Q: Large ribosomal subunit protein bL17, from Mycoplasmatota, presents a largely helical site where tryptophans and aliphatic side chains lie among charged ones. How can a nanobody cover the greasy parts while accommodating the charges?

The target is: MANPKQLFRRNSEWWNHVERSLVTDVIIHSEITTTLERAKRIKSKIDKMIALGKINTLSSRRQAIKYLINKPSKDPKKDAVQYLFSVVAPKYKDRNGGYTRIIKVANRKGDNAKMAIIQLV

The starting nanobody is: EVKLVESGGGLVQPGGSLRLSCAASGRTSSIYVMGWYRQTPGKQRDLVAGINSYGSTFYGDSVKGRFTISRDNTKNTVYLQMNSLKPEDTAVYYCAASPLDSDRFYEIDYWGQGTQVTVSS

Computed backbone of the complex, before any changes:
């Protein structure tokens, strides 16, 4: 469990929602392109969500529900949590961690931001 | 690039109400969180309210129960209904937005120019 951090206290709820949105989109779409810094921040959180999906208990589902954004997946009959538990996590039943990789891509024009793809393996 | 335009500020008596609007234009399809910060002279901007792209809301402690944020997805517009206004709510209110690929994880990249709200008898 990560220790509480006070580094960005005034913005913590804002960044919680940005982070949850990023993680949810990787679960639903298998990858996103974002900044390298954001990709690095969310990697462990995605791994945690997939681990919860593999455990697949009432408690693990409640934890995922609290974190993932309640939005439809690629399957119109499944929201993000349902998709995690029934589609994504089963793919990793024989794997213990390391469910994502980060691929650096060209810097964004205009502001030269360092960009990356973060994707499910 | 995202452009944010606020409206609805003004002068109001204590106990009164105001409704702020913020319209987003430009590259709006990747905006994860929109919302409002406020600033009094000599202080940093403080969170007032935020809403993610699927309607989940969050609030600063000093405004919970009095302010309501909402959004119109078809117009990329967020609203802040401010009720039971107090002199302490006097500030410049700034619309803010964070897209998928903001430059820095802990910095909000897009701000409006601000609208003054003044609560005085």
């Amino acid at each position: 469990m990560a220790n509480p951090k006070q580094l960005f206290r005034r913005n913590s709820e804002w960044w919680n929602h940005v982070e949850r949105s990023l993680v949810t989109d990787v679960i639903i779409h298998s990858e996103i392109t974002t900044t390298l810094e954001r990709a690095k921040r969310i990697k462990s959180k995605i791994d945690k969500m997939i681990a919860l999906g593999k455990i697949n208990t009432l408690s693990s589902r409640r934890q995922a529900i609290k974190y993932l954004i309640n939005k439809p997946s690629k399957d119109p009959k499944k929201d993000a949590v349902q998709y995690l538990f029934s589609v994504v996590a089963p793919k990793y039943k024989d794997r213990n961690g390391g469910y994502t990789r980060i691929i650096k891509v060209a810097n964004r024009k205009g502001d030269n931001a360092k960009m990356a793809i973060i994707q499910l393996v | 690039e995202v452009k944010l335009v606020e409206s609805g500020g003004g002068l109001v008596q204590p106990g009164g109400s105001l409704r702020l609007s913020c319209a987003a234009s430009g590259r709006t399809s990747s905006i994860y969180v929109m919302g409002w910060y406020r600033q009094t002279p000599g202080k940093q901007r403080d969170l007032v309210a935020g809403i993610n792209s699927y309607g989940s809301t969050f609030y600063g402690d000093s405004v919970k129960g009095r302010f309501t944020i909402s959004r119109d997805n078809t117009k990329n517009t967020v609203y802040l209904q401010m009720n039971s206004l107090k002199p302490e709510d006097t500030a410049v209110y700034y619309c803010a937005a964070s897209p998928l690929d903001s430059d820095r994880f802990y910095e909000i990249d897009y701000w409006g120019q601000g609208t003054q709200v003044t609560v005085s008898s």

A: Comparing variants with the baseline, the best design so far, offers clues. Every structure and binding verdict here comes from computation, not experiment. Numbering is sequential along each chain, with no antibody scheme.

Q: How does S102D+F105Y+Y106L, in the nanobody's CDR3, change binding?

A: It sharply erodes predicted binding. In the baseline, S102 only grazes the target, F105 rests against target E37 and R41, and Y106 meets target F8 and W15 and hydrogen-bonds to R41. The variant has no reliable pose. Losing that tyrosine may matter, but the changes are not separated.

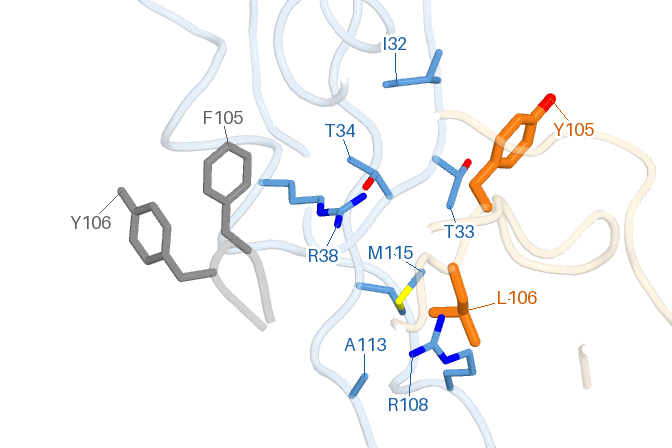
Y106L and F105Y are overlaid on the baseline pose with target T34, R38 and R108 (old side chains gray, new orange, target blue). These views use one predicted model apiece and draw its polar contacts as dashes; a bond that most other predictions lack is treated as absent in the text.

Q: Would D101K, also in CDR3, make a stronger or weaker binder?

A: Much weaker, as modelled. D101 forms a salt bridge with target R108 and touches target M115. Lysine would put like charges together, which probably explains why no convincing complex emerges.

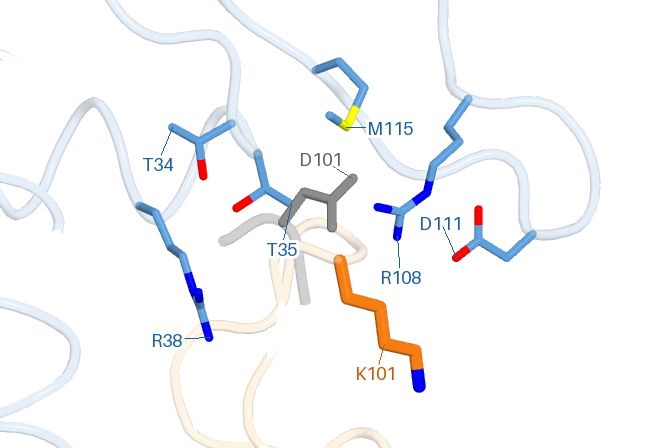
D101K is overlaid on the baseline pose with target R108, D111 and M115.

Q: Is the interaction likely to be reinforced by V33D+Y54G+E107Y?

A: No, it is predicted to be badly undermined, with no dependable pose. In the baseline, V33 in CDR1 lies against target W14, H17 and V18, Y54 in CDR2 covers target I69, K71 and P72, and E107 in CDR3 skims target W15. Burying a charge and removing a ring could both cost.

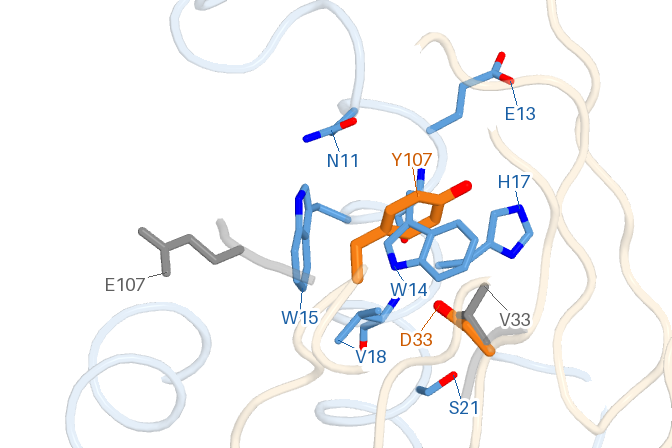
V33D and E107Y are overlaid on the baseline pose with target W14, W15 and V18.

Q: Is N52F, in CDR2, expected to keep, gain or lose binding?

A: It is expected to gain, and becomes the baseline. Asparagine's hydrogen bond to target H17 gives way to a ring across target H17, V18 and S21, suggesting that this helix face rewards nonpolar coverage. Binder Y32 and Y54 gain hydrogen bonds to target S21, though binder V33 loses some packing.

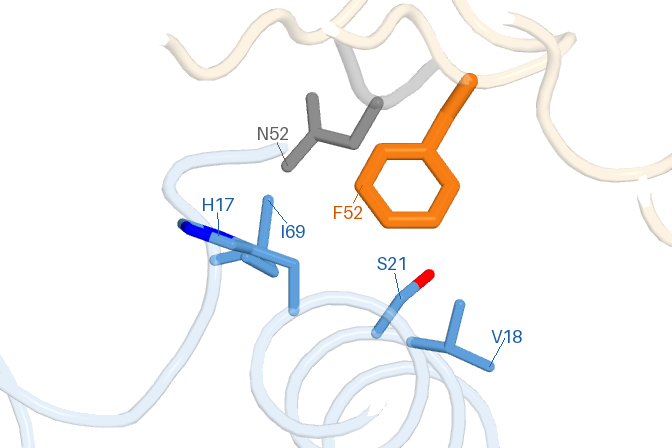
N52F is shown with target H17, V18 and S21.

Q: Is the F58R variant predicted to be the better binder?

A: No, predicted far worse. F58, in CDR2, lies against target W14 and H17, whereas the variant cannot be placed with confidence. A flexible, charged arginine seems a poor substitute beside those rings.

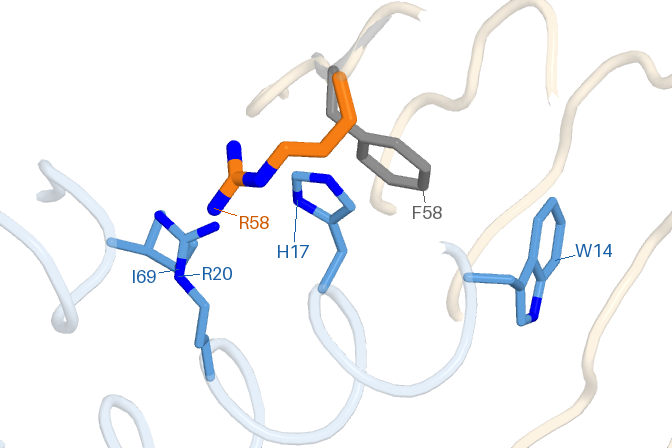
F58R is overlaid on the baseline pose with target W14 and H17.

Q: What does P99R+D103P+F105Q, in CDR3, do to binding?

A: It boosts predicted binding, and all three changes join the baseline. R99 retains a backbone hydrogen bond to target R38 and adds a salt bridge to target D111, despite nearing target R108. P103 removes a negative charge close to D111. Q105 keeps the ring's packing on target W15, E37 and R41 and bonds to R38's backbone. Better charge matching is plausible, but no single change can take the credit.

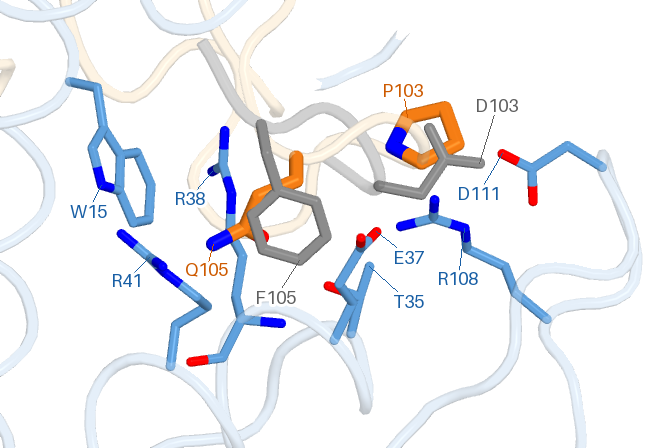
F105Q and D103P are shown with target E37, R38, R41 and D111.

Q: With M34V+F52T+R104W, would you call the binder stronger or weaker?

A: Much weaker in the prediction, with no trustworthy pose. In the baseline, M34 in CDR1 hardly reaches target W14, and R104 in CDR3 touches target M1. Threonine probably cannot replace F52's coverage of the target helix, though the other changes may contribute.

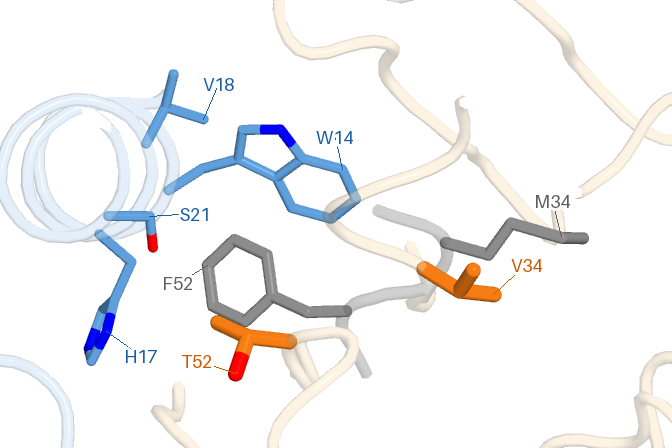
F52T and M34V are shown with target W14, H17, V18 and S21.

Q: Is F58I+P103L+R104I likely to reinforce the interaction?

A: No, the modelled interaction is severely undermined. These changes replace the ring against target W14 and H17, a lightly touching proline and the arginine beside target M1. No credible pose remains, and the lost ring is only a suspect.

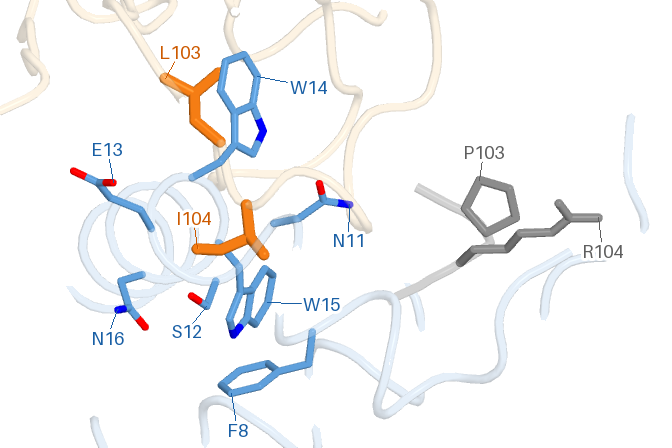
R104I and P103L are overlaid on the baseline pose with target F8, N11, W14 and W15.

Q: Should F58Y keep, gain or lose binding?

A: It is predicted to lose a great deal. Tyrosine still meets target H17 but gives up phenylalanine's packing on target W14. The added hydroxyl apparently fits poorly here.

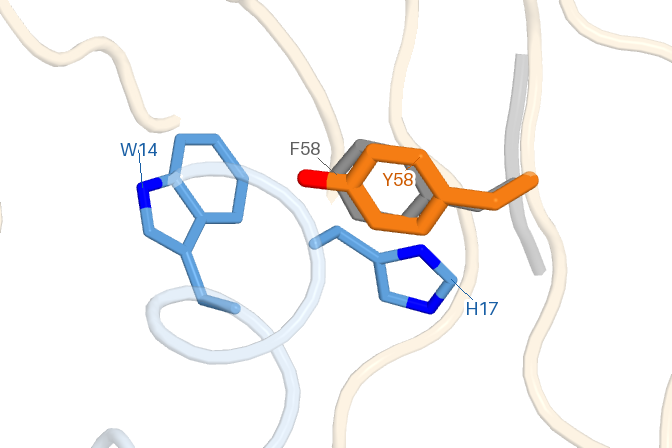
F58Y is shown with target W14 and H17.

Q: Does F52L make the better binder?

A: No, predicted worse. Leucine reaches the same target residues, H17, V18 and S21, so those contacts do not explain the drop. A flat ring may fit more closely. Among other shifts, binder Y54 loses its hydrogen bond to target S21.

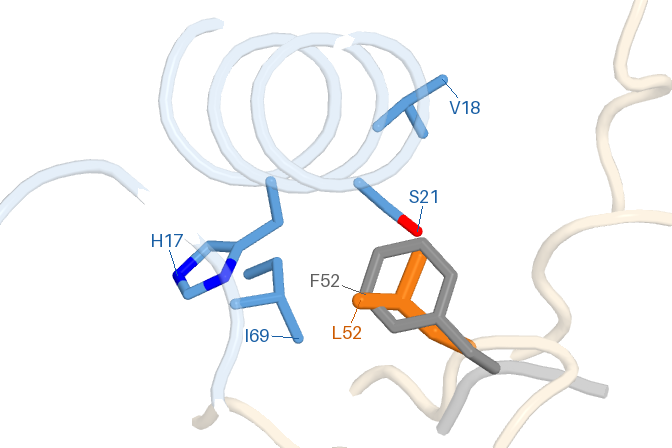
F52L is shown with target H17, V18 and S21.

Q: How does F58A affect binding?

A: It greatly erodes computed binding, leaving no reliable pose. A methyl group presumably cannot span target W14 and H17 as the ring does.

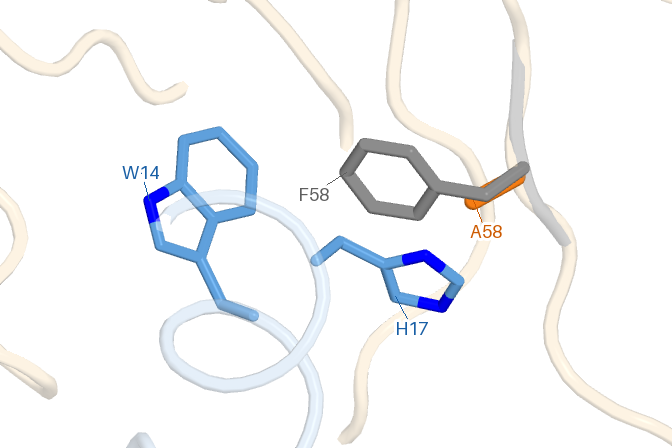
F58A is overlaid on the baseline pose with target W14 and H17.

Q: Would P103T+Y106S+I108P, in CDR3, be stronger or weaker?

A: Neither; it is predicted to be comparable, so the baseline stays. Position 103 remains peripheral, and P108 keeps contact with target W14 but not N11. S106 gives up tyrosine's broad packing, including target L7, F8 and W15, and makes a backbone hydrogen bond to target S12. New bonds from binder S102 and Q105 may compensate.

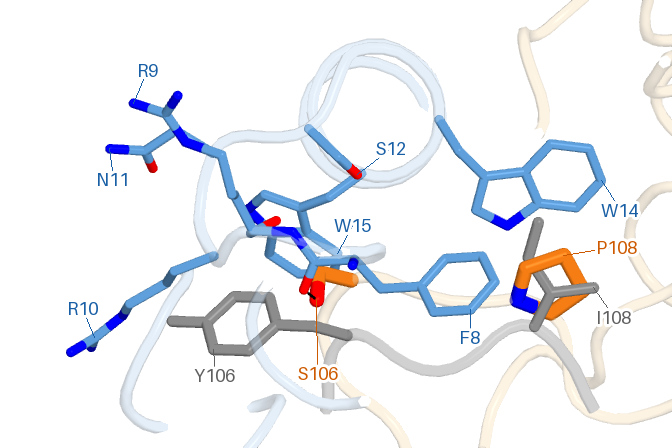
Y106S and I108P are shown with target F8, S12, W14 and W15.

Q: Would G35E+L100N+S102A reinforce the interaction?

A: No, it is predicted to be undermined, and the pose changes. In CDR1, where glycine scarcely meets the target, E35 bonds to target R10 and W14. In CDR3, A102 settles against target T33, but N100 loses leucine's packing on target L22 and T34 and its backbone bonds to T34 and R38. Those losses may outweigh the gains.

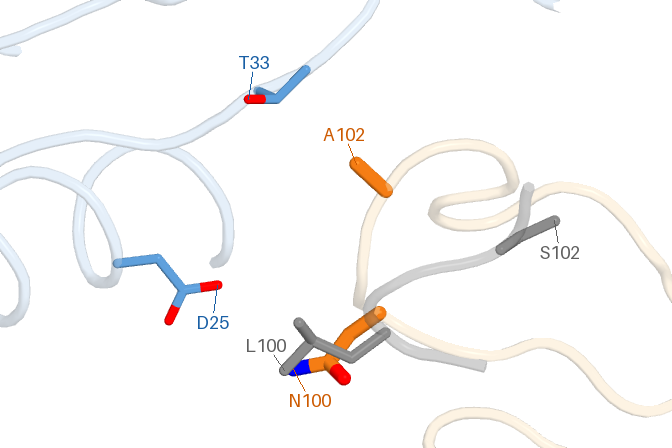
L100N and S102A are shown with target D25 and T33, the old binder overlaid on the new pose.

Q: Is S98F, in CDR3, expected to keep, gain or lose binding?

A: It is expected to lose binding. Serine touches and hydrogen-bonds to target W14; phenylalanine instead meets target W15, V18 and R38. Neighbouring binder R99 loses its backbone bond and salt bridge, suggesting that the bulk disturbs the loop.

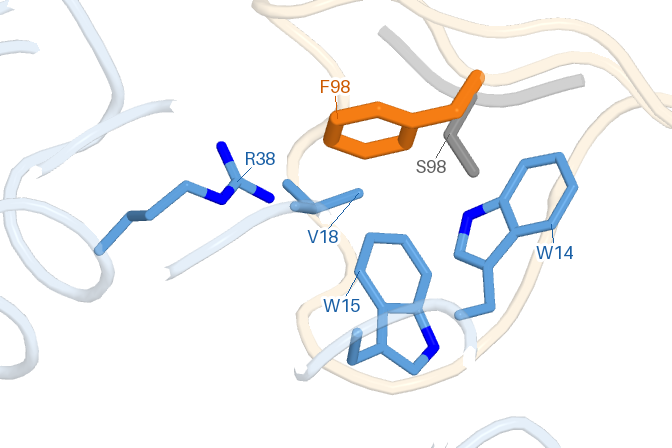
S98F is shown with target W14, W15, V18 and R38.

Q: Is the Q105A variant predicted to be the better binder?

A: Yes, predicted better, and it becomes the baseline. Alanine still contacts target W15, E37 and R41, and its backbone bonds to target E37 and R38, replacing glutamine's side-chain bond. A small residue may let CDR3 sit closer, although binder R99 loses its salt bridge and binder Y106 its bond to target R41.

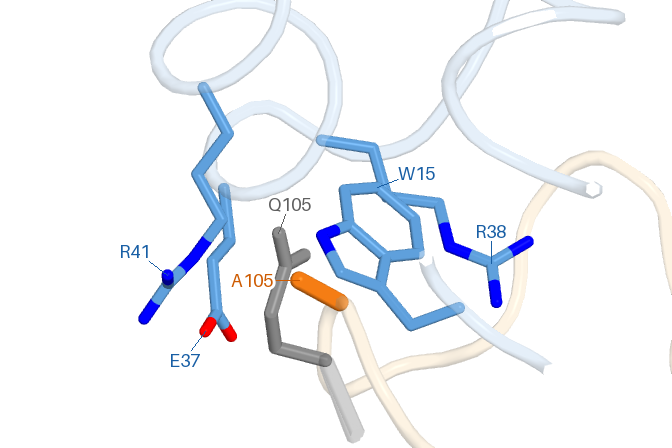
Q105A is shown with target W15, E37, R38 and R41.

Q: Which design ranks highest overall?

A: N52F+P99R+D103P+F105A, with a confidently modelled interface and far better predicted binding than the start.

Its sequence is: EVKLVESGGGLVQPGGSLRLSCAASGRTSSIYVMGWYRQTPGKQRDLVAGIFSYGSTFYGDSVKGRFTISRDNTKNTVYLQMNSLKPEDTAVYYCAASRLDSPRAYEIDYWGQGTQVTVSS

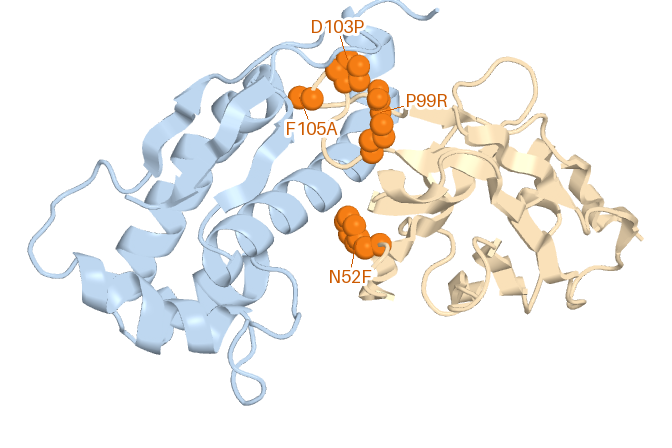
The whole final complex shows the target in pale blue, the binder in pale orange and the changed side chains as orange spheres.

Q: What does this target want from a binder?

A: The predictions favor nonpolar rings along the target helix bearing W14, H17 and V18. At binder position 52, phenylalanine outranks asparagine and leucine; at 58, it far outranks tyrosine, arginine and alanine. Binder Y32 and Y54 add hydrogen bonds to target S21.

In CDR3, they favor small, polar S98 beside target W14, acidic D101 facing target R108, and alanine over glutamine at 105. Support for nonpolar L100 and for R99 and P103 comes only from combined changes, and Y106 is replaceable in at least one combination despite its broad contacts. The predictions argue against positive charge at 101, bulk at 98 and even an added hydroxyl at 58.